Shaping a nanobody interface on a bacterial HEPN domain

The starting design is a nanobody (VHH) that sits against a largely helical surface of a bacterial HEPN domain-containing protein, touching it with all three CDR loops and a little of the framework. Every structure and binding effect described here is computed rather than measured, and may be mistaken.

The target sequence is: MANKQNAIEWLKKGYHDLSSARLLYAADHYTDTIANDLQQAIEKILKSFLAYENREIKRTHNLIEIYELVTSHIQIEEHHVRILAIATAYHAKDRYPGPVDLPPKEQVKEVLDFGEALFSKVCGILDVDEKEII

The starting nanobody sequence is: QVQLVESGGGLVQAGGSLRLSCAASGFTFEPLLMYWYRQAPGKEREWVAAIFAGGGGKRYADSVKGRFTISRDNAKNTVYLQMNSLKPEDTAVYYCNVLVKVSRYGVEEYWGQGTQVTVSA

Backbone model:
Amino acid sequence: MANKQNAIEWLKKGYHDLSSARLLYAADHYTDTIANDLQQAIEKILKSFLAYENREIKRTHNLIEIYELVTSHIQIEEHHVRILAIATAYHAKDRYPGPVDLPPKEQVKEVLDFGEALFSKVCGILDVDEKEII
Amino acid sequence: QVQLVESGGGLVQAGGSLRLSCAASGFTFEPLLMYWYRQAPGKEREWVAAIFAGGGGKRYADSVKGRFTISRDNAKNTVYLQMNSLKPEDTAVYYCNVLVKVSRYGVEEYWGQGTQVTVSA
Repeated sequence: MANKQNAIEWLKKGYHDLSSARLLYAADHYTDTIANDLQQAIEKILKSFLAYENREIKRTHNLIEIYELVTSHIQIEEHHVRILAIATAYHAKDRYPGPVDLPPKEQVKEVLDFGEALFSKVCGILDVDEKEII
Repeated sequence: QVQLVESGGGLVQAGGSLRLSCAASGFTFEPLLMYWYRQAPGKEREWVAAIFAGGGGKRYADSVKGRFTISRDNAKNTVYLQMNSLKPEDTAVYYCNVLVKVSRYGVEEYWGQGTQVTVSA
């Protein structure tokens, strides 16, 4: 029925992306790279609920769509749901060259802080020891 | 050039019903989140209802749960707020609010001009 180990595997992959974003942010790296890592981290962290339920994991990168699927597990304050919209945009679907458009560093920090809090909250909800992930 | 036009407000007796509409146009990208907010005289604007772009995940403020229903018609790019069992406390200007992806990394917020709802005792 519930598959905690499956959820742990998704949390591990999400943590790798989150850890990457944390390190790159501390190094004052290009924010588009950090943003991509943050989108991937949050996506995998949220999808861990679908993995926990042994549900089909949709290939979507839309974090709002994924959150909609997991609202039975986690409730995010409405003002923070807007951060999911910002992070969804971090998955750059447009592959055409154009002017360099870097996310603002202040915005990226807000999303990083949200991602850190989300990881800890999801581990708590799923009764996962963070030491098993790190 | 995104435009949001609310309609359906008016004067109604307590216990009555109104249906608000928000017609959206001018999108280059799909909306991500759609909201209804309201602002009563002398008070701060507060969220009332939210719906995800996919039509699910309907969420409501505690003060309106069970009385208001948010919905959308993707074919018409229109969001609705069905307001039943209206109370004088529901008197406010109601605003449509939309978050839209507008560029590779850009999300922009758009507001309508509002529609007045007045509920008489």

Residues are numbered sequentially along each chain, without an antibody numbering scheme. In CDR1, L32 rests on target A85, L33 lies against target I64, V81 and A85, and Y35 hydrogen bonds to target E78. That glutamate also meets the nanobody's framework W47 and forms a salt bridge with R59 of CDR2, while F52 of the same loop covers target I64, Y67 and E68. In CDR3, L99 lies against target R82 and E109 pairs with its charge. Further along this loop, K101 touches target A89, R104 hydrogen bonds to the backbone of target D94 and Y96, and Y105 nestles among target D32, Y90 and P103. Each variant is built on and compared with the parent sequence, the best design up to that point.

The variant F52L/G55R/G57T, with all its edits in CDR2, is predicted to stabilize the complex. L52 keeps the phenylalanine's contacts with target Y67 and E68 but lets go of I64. Where the two glycines offered almost nothing, R55 now lies along target E65, E68 and L69, despite the like charge of target K58 nearby, and T57 hydrogen bonds to E68 through both backbone and side chain. The backbone at binder positions 54 and 55 also bonds to E68, and R59 gains a bond to target Y67, although Y35 packs less against target E78 and R104 loses its bond to target Y96. Surrounding the E68 carboxylate with donors is a plausible source of the gain, but no edit can be credited individually. This variant becomes the parent sequence.

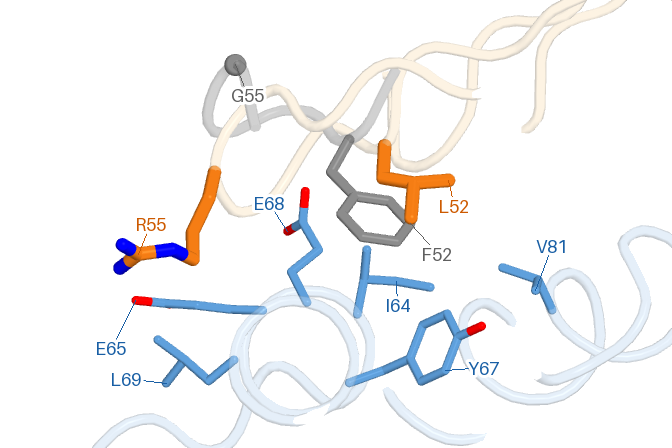
F52L and G55R near target I64, E65, Y67, E68 and L69, with old side chains in gray, new ones in orange and target residues in blue. Each close-up shows one of several predicted models, with close polar atoms joined by dashes; the discussion ignores those that don't recur across predictions.

With Y35R/G54K/R55Y, the predicted stability of the complex is essentially unchanged. In CDR1, the tyrosine that bonded to the backbone of target E78 and leaned on R82 gives way to an arginine that only grazes them. In CDR2, K54 reaches target E65, and Y55 hydrogen bonds to it while shedding the like-charge approach to target K58. Binder L33 slips from target I64 and A85, and V107 finds target I86. Gains and losses may simply cancel, and the parent sequence is retained.

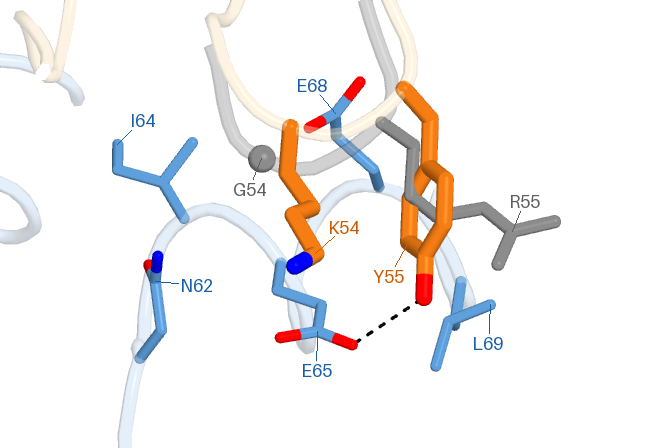
R55Y and G54K beside target N62, I64, E65, E68 and L69.

Y35F/G56Q is predicted to destabilize the complex severely. No reliable binding pose emerges, so the new contacts are unknown. Phenylalanine at CDR1 position 35 lacks the hydroxyl that could bond to target E78, and glutamine may restrict CDR2 where the backbone of G56 bonds to target E68. Since the preceding variant loses the Y35 bond without overall cost, that loss alone is an unconvincing explanation. The cause remains open, and both edits are dropped.

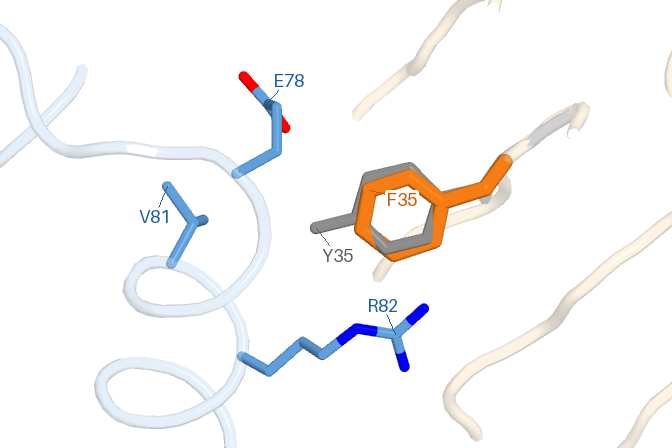
Y35F, laid onto the earlier design's pose, with target E78, V81 and R82.

The single CDR2 edit T57N is predicted to destabilize the complex. Asparagine preserves the backbone bond to target E68 and still lies against it, but the side-chain hydrogen bond disappears. Although both residues are polar, the threonine hydroxyl appears to have the reach and angle that suit this carboxylate. T57 stays.

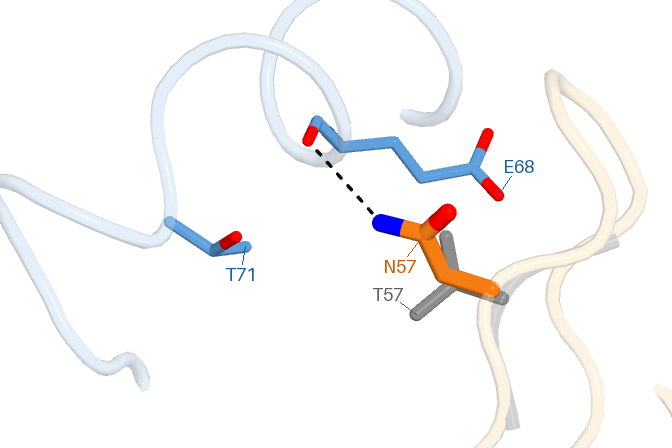
T57N next to target E68 and T71.

For G54I, also in CDR2, the prediction is a less stable complex. Isoleucine keeps the glycine's backbone bond to target E68 and adds contacts with target N62, I64 and E65, while binder Y35 regains its packing against target E78. However, the neighbouring R55 comes away from target E65. Lysine was tolerated here alongside other edits, so the difficulty may be a rigid, branched hydrocarbon in a tight, partly polar spot. More contact does not ensure a better design, and the glycine is kept.

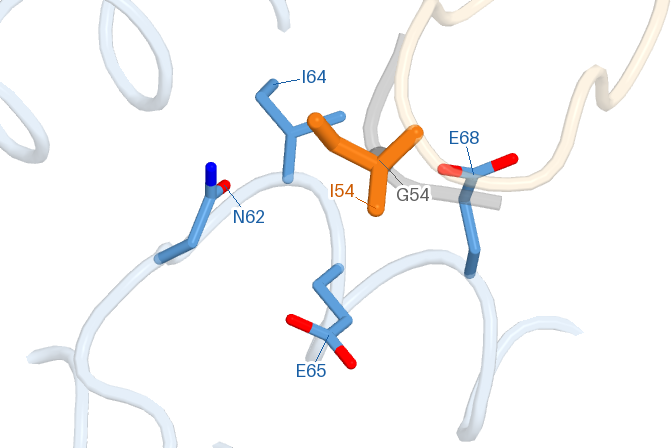
G54I among target N62, I64, E65 and E68.

The CDR3 pair K101L/G106R is expected to stabilize the complex. The lysine touched target A89, whereas leucine covers both A89 and A92. R106 merely brushes target A89, from a position that previously made no lasting contact. Nearby, the backbone of binder Y105 forms a hydrogen bond with that of target A89, and in CDR2, L52 picks up target I64. A nonpolar side chain is a sensible match for a pair of alanines and may help seat the loop, though its contribution is not separated from the arginine's. Both edits enter the parent sequence.

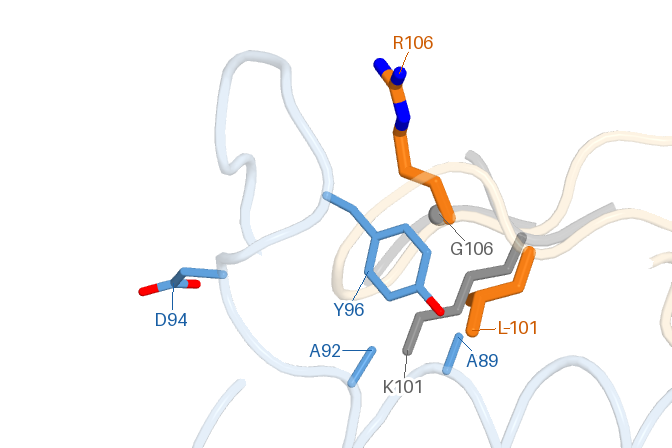
K101L and G106R with target A89, A92, D94 and Y96.

E30K makes no appreciable difference to predicted stability. Neither glutamate nor lysine at this CDR1 position maintains contact with the target, which probably explains why a reversal of charge matters so little. The edit is not adopted.

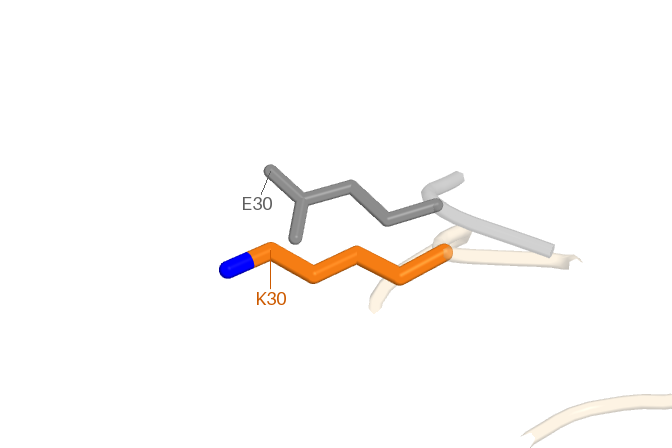
E30K, with no target residue close enough to be drawn.

R55Q/G56Y/S103K is predicted neither to stabilize nor to destabilize the complex. In CDR2, Q55 retains the arginine's packing, adds a hydrogen bond to target E65 and avoids the like charge of target K58, while Y56 keeps the backbone bond to target E68. In CDR3, K103 skims target A89, as the serine did, and also D94. Binder R104 gains a bond to the backbone of target Y90, but L52 loses target I64. Positions 55 and 56 seem able to accept quite different side chains while their backbone bonds survive, so glycine is not strictly required at 56. The parent sequence stands.

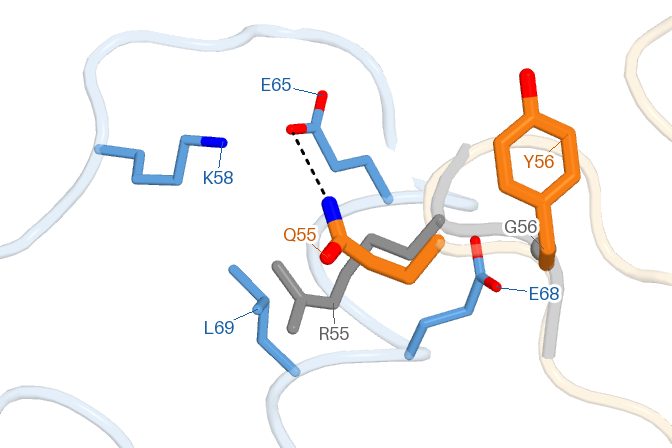
R55Q and G56Y near target K58, E65, E68 and L69.

After L33I/V102I, the modelled complex is about as stable as before. In CDR1, isoleucine covers the same nonpolar patch as leucine, formed by target I64, V81 and A85, and gives up only target R82. CDR3 position 102 stays clear of the target with either residue. The patch appears to accept both isomers, and neither edit is carried forward.

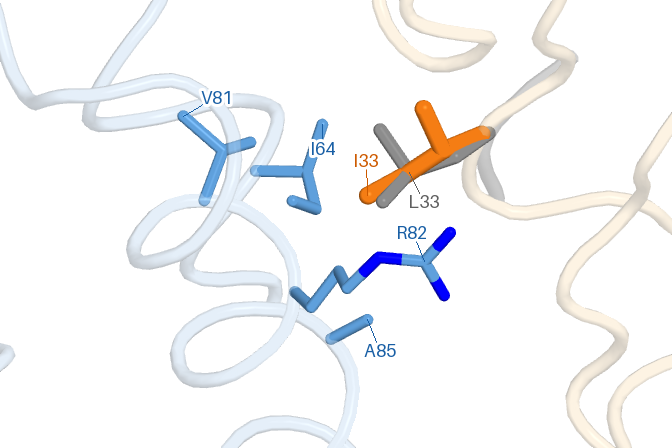
L33I against target I64, V81, R82 and A85.

Y105F, in CDR3, is predicted to stabilize the complex. The ring remains among target D32, Y90 and P103, and the backbone bond to target A89 persists. Contact with target V100 is lost, while binder R104 gains a hydrogen bond to the backbone of target Y90. The tyrosine hydroxyl had no evident bonding partner on the target, so removing it may spare the cost of stripping water from a polar group that gets nothing in return. F105 joins the parent sequence.

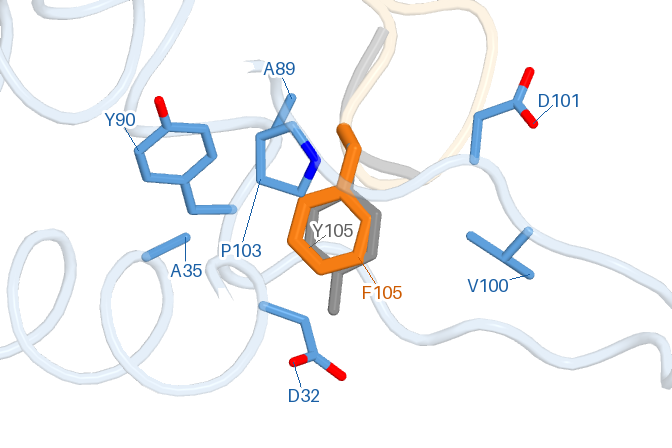
Y105F at the site formed by target D32, A35, A89, Y90, V100, D101 and P103.

Destabilization is predicted for the CDR3 edit L99Y. Tyrosine lies against target R82 just as leucine does, but the polar network around that arginine comes apart. In the parent sequence, binder Y37 and N97 hydrogen bond to it and E109 supplies a salt bridge, and all of these are lost. The larger ring probably crowds the arginine away from its partners. Leucine is retained.

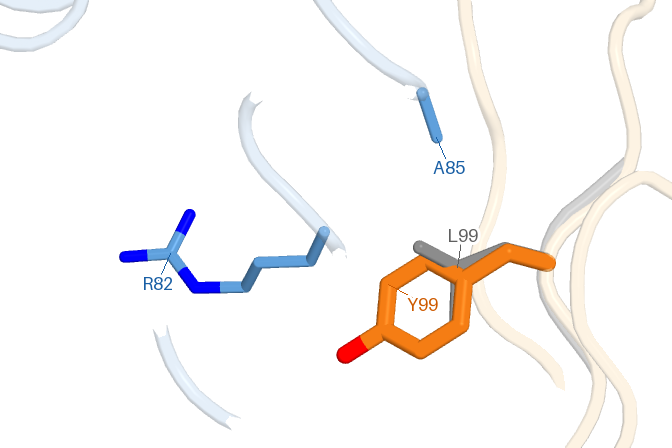
L99Y beside target R82 and A85.

The CDR1 edit L32F is predicted to destabilize the complex strongly. Phenylalanine keeps the leucine's contact with target A85 and extends to T88, yet contacts give way in every CDR: L33 leaves target R82, R55 leaves target E65, and R104 loses its bond to target Y90. Such scattered losses suggest that the ring is too large for this spot and shifts the whole nanobody. The edit is discarded.

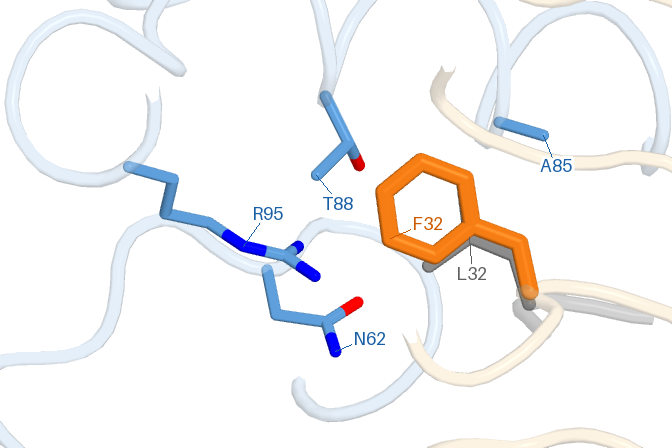
L32F with target N62, A85, T88 and R95.

E30K, now applied to the parent sequence carrying F105, again leaves predicted stability where it was. This CDR1 position still has no lasting partner on the target with either charge, and the glutamate remains.

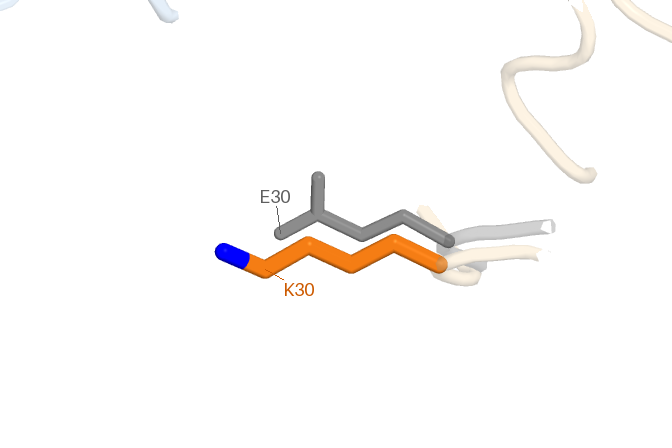
E30K, with no target residue near enough to appear.

Combining L99Y/F105G in CDR3 is predicted to destabilize the complex. Y99 still touches target R82, but binder Y37 and N97 again lose their bonds to it. Glycine at 105 vacates the site among target D32, Y90 and P103, and the loop's bonds to the backbone of target A89 and Y90 disappear. A new salt bridge from binder R106 to target D101 and a contact between V107 and target I86 do not appear to compensate. Because L99Y is unfavourable alone, the glycine's share is uncertain. The variant is set aside.

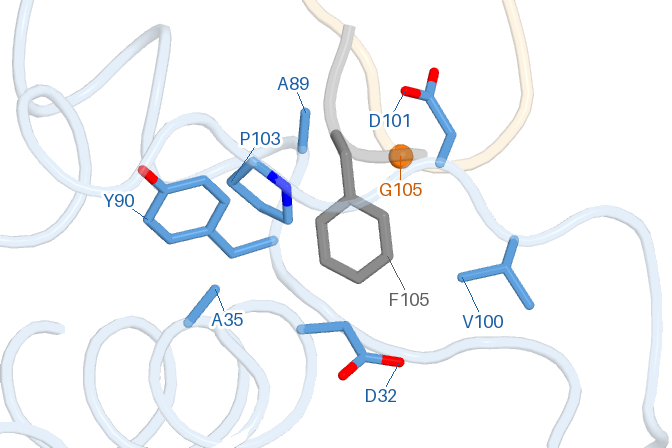
F105G with target D32, A35, A89, Y90, V100, D101 and P103.

A large destabilization is predicted for M34T/K58T/L99Y. Binder positions 34 in CDR1 and 58 in CDR2 make no sustained target contact before or after, and Y99 stays against target R82. Binder Y37 loses its bond to that arginine and L33 withdraws from target I64 and A85, while Y35 bonds to the backbone of target E78 and V107 meets target I86. The drop exceeds that of L99Y alone, which the contacts do not fully explain. Position 34 normally points into a nanobody's core, so threonine might weaken the support beneath CDR1, but this edit is not isolated. The parent sequence is unchanged.

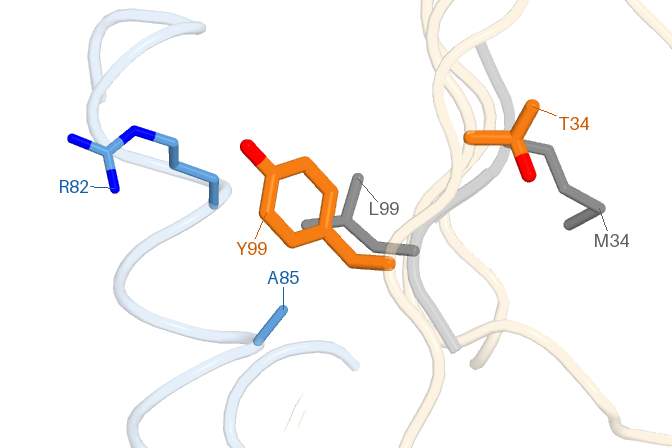
L99Y and M34T, shown with target R82 and A85.

E30K/L99Y/F105G is likewise expected to destabilize the complex. K30 remains away from the target, Y99 sits against a target R82 deprived of its bonds from binder Y37 and N97, and G105 only just reaches target A89. As with L99Y/F105G, R104 releases target Y90, R106 pairs with target D101 and V107 touches target I86. Binder L32 additionally reaches target T88. The charge reversal offers no apparent rescue, and none of these edits is kept.

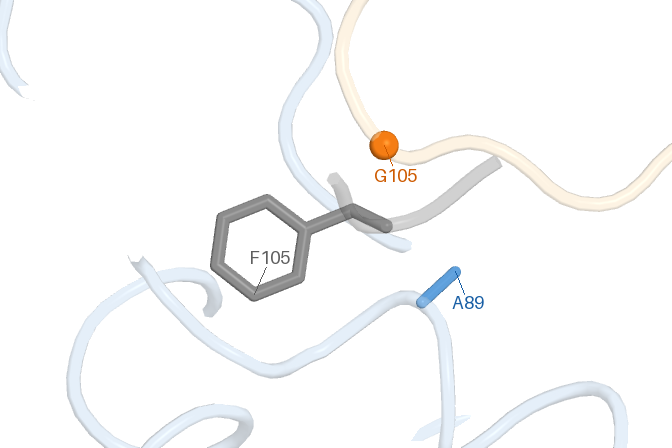
F105G near target A89, with the old binder laid onto the new pose.

With F105L in CDR3, the complex is predicted to be destabilized. Leucine holds the backbone bond to target A89 and still meets target Y90 and P103, but it no longer reaches target D32, and binder R104 loses its bond to Y90. Nonpolar character alone therefore seems insufficient, and a broad, flat ring probably fills the site better. Phenylalanine stays.

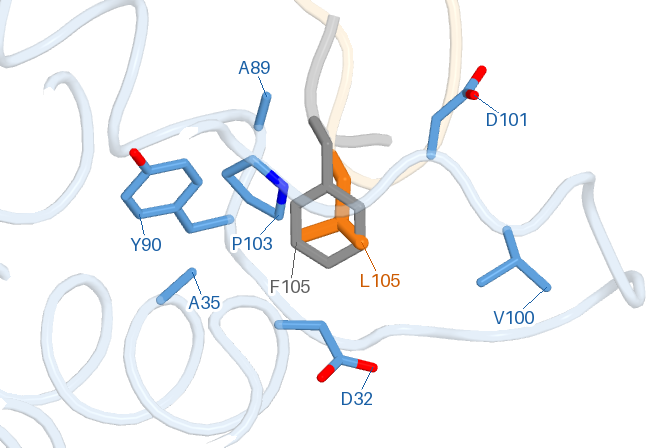
F105L among target D32, A35, A89, Y90, V100, D101 and P103.

The best design overall carries F52L/G55R/G57T/K101L/Y105F/G106R. It is predicted to form a much more stable complex than the starting nanobody, with moderate confidence in the modelled interface.

Its sequence is: QVQLVESGGGLVQAGGSLRLSCAASGFTFEPLLMYWYRQAPGKEREWVAAILAGRGTKRYADSVKGRFTISRDNAKNTVYLQMNSLKPEDTAVYYCNVLVLVSRFRVEEYWGQGTQVTVSA

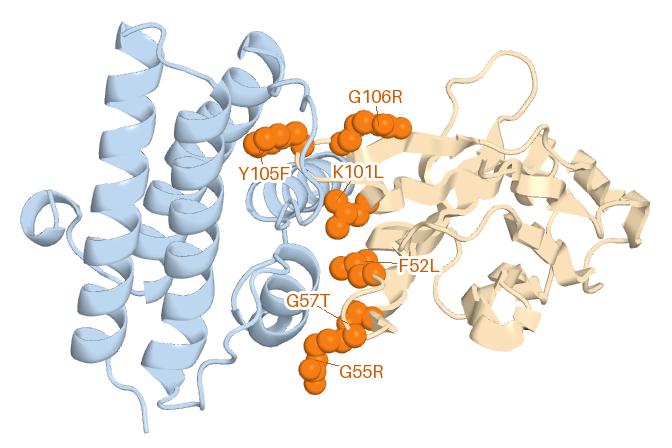
The whole final complex, with the target in pale blue, the nanobody in pale orange and the side chains that differ from the start as orange spheres.

The predictions favor a binder that satisfies the charged side chains on this helical surface and fits its nonpolar patches closely. Target E68 is best served by backbone hydrogen bonds from binder positions 54 to 57 together with a threonine hydroxyl at 57, with glycine a suitable choice at 54 and latitude at 55. Target E78 is met by binder Y35 and R59, and target R82 by Y37, N97 and E109, with leucine at 99 leaving room for that network. Moderately sized aliphatic residues at binder positions 32 and 33 suit the patch around target I64, V81 and A85, and leucine at 101, introduced together with R106, suits target A89 and A92. Among target D32, Y90 and P103, phenylalanine at binder position 105 is preferred to tyrosine or leucine.

The predictions argue against aromatic bulk at binder positions 32 and 99, isoleucine at 54, asparagine at 57, and the combinations Y35F/G56Q and M34T/K58T/L99Y, while reversing the charge at 30 achieves nothing. Across these variants, an added contact tends not to pay when it disturbs the packing and hydrogen bonds already in place.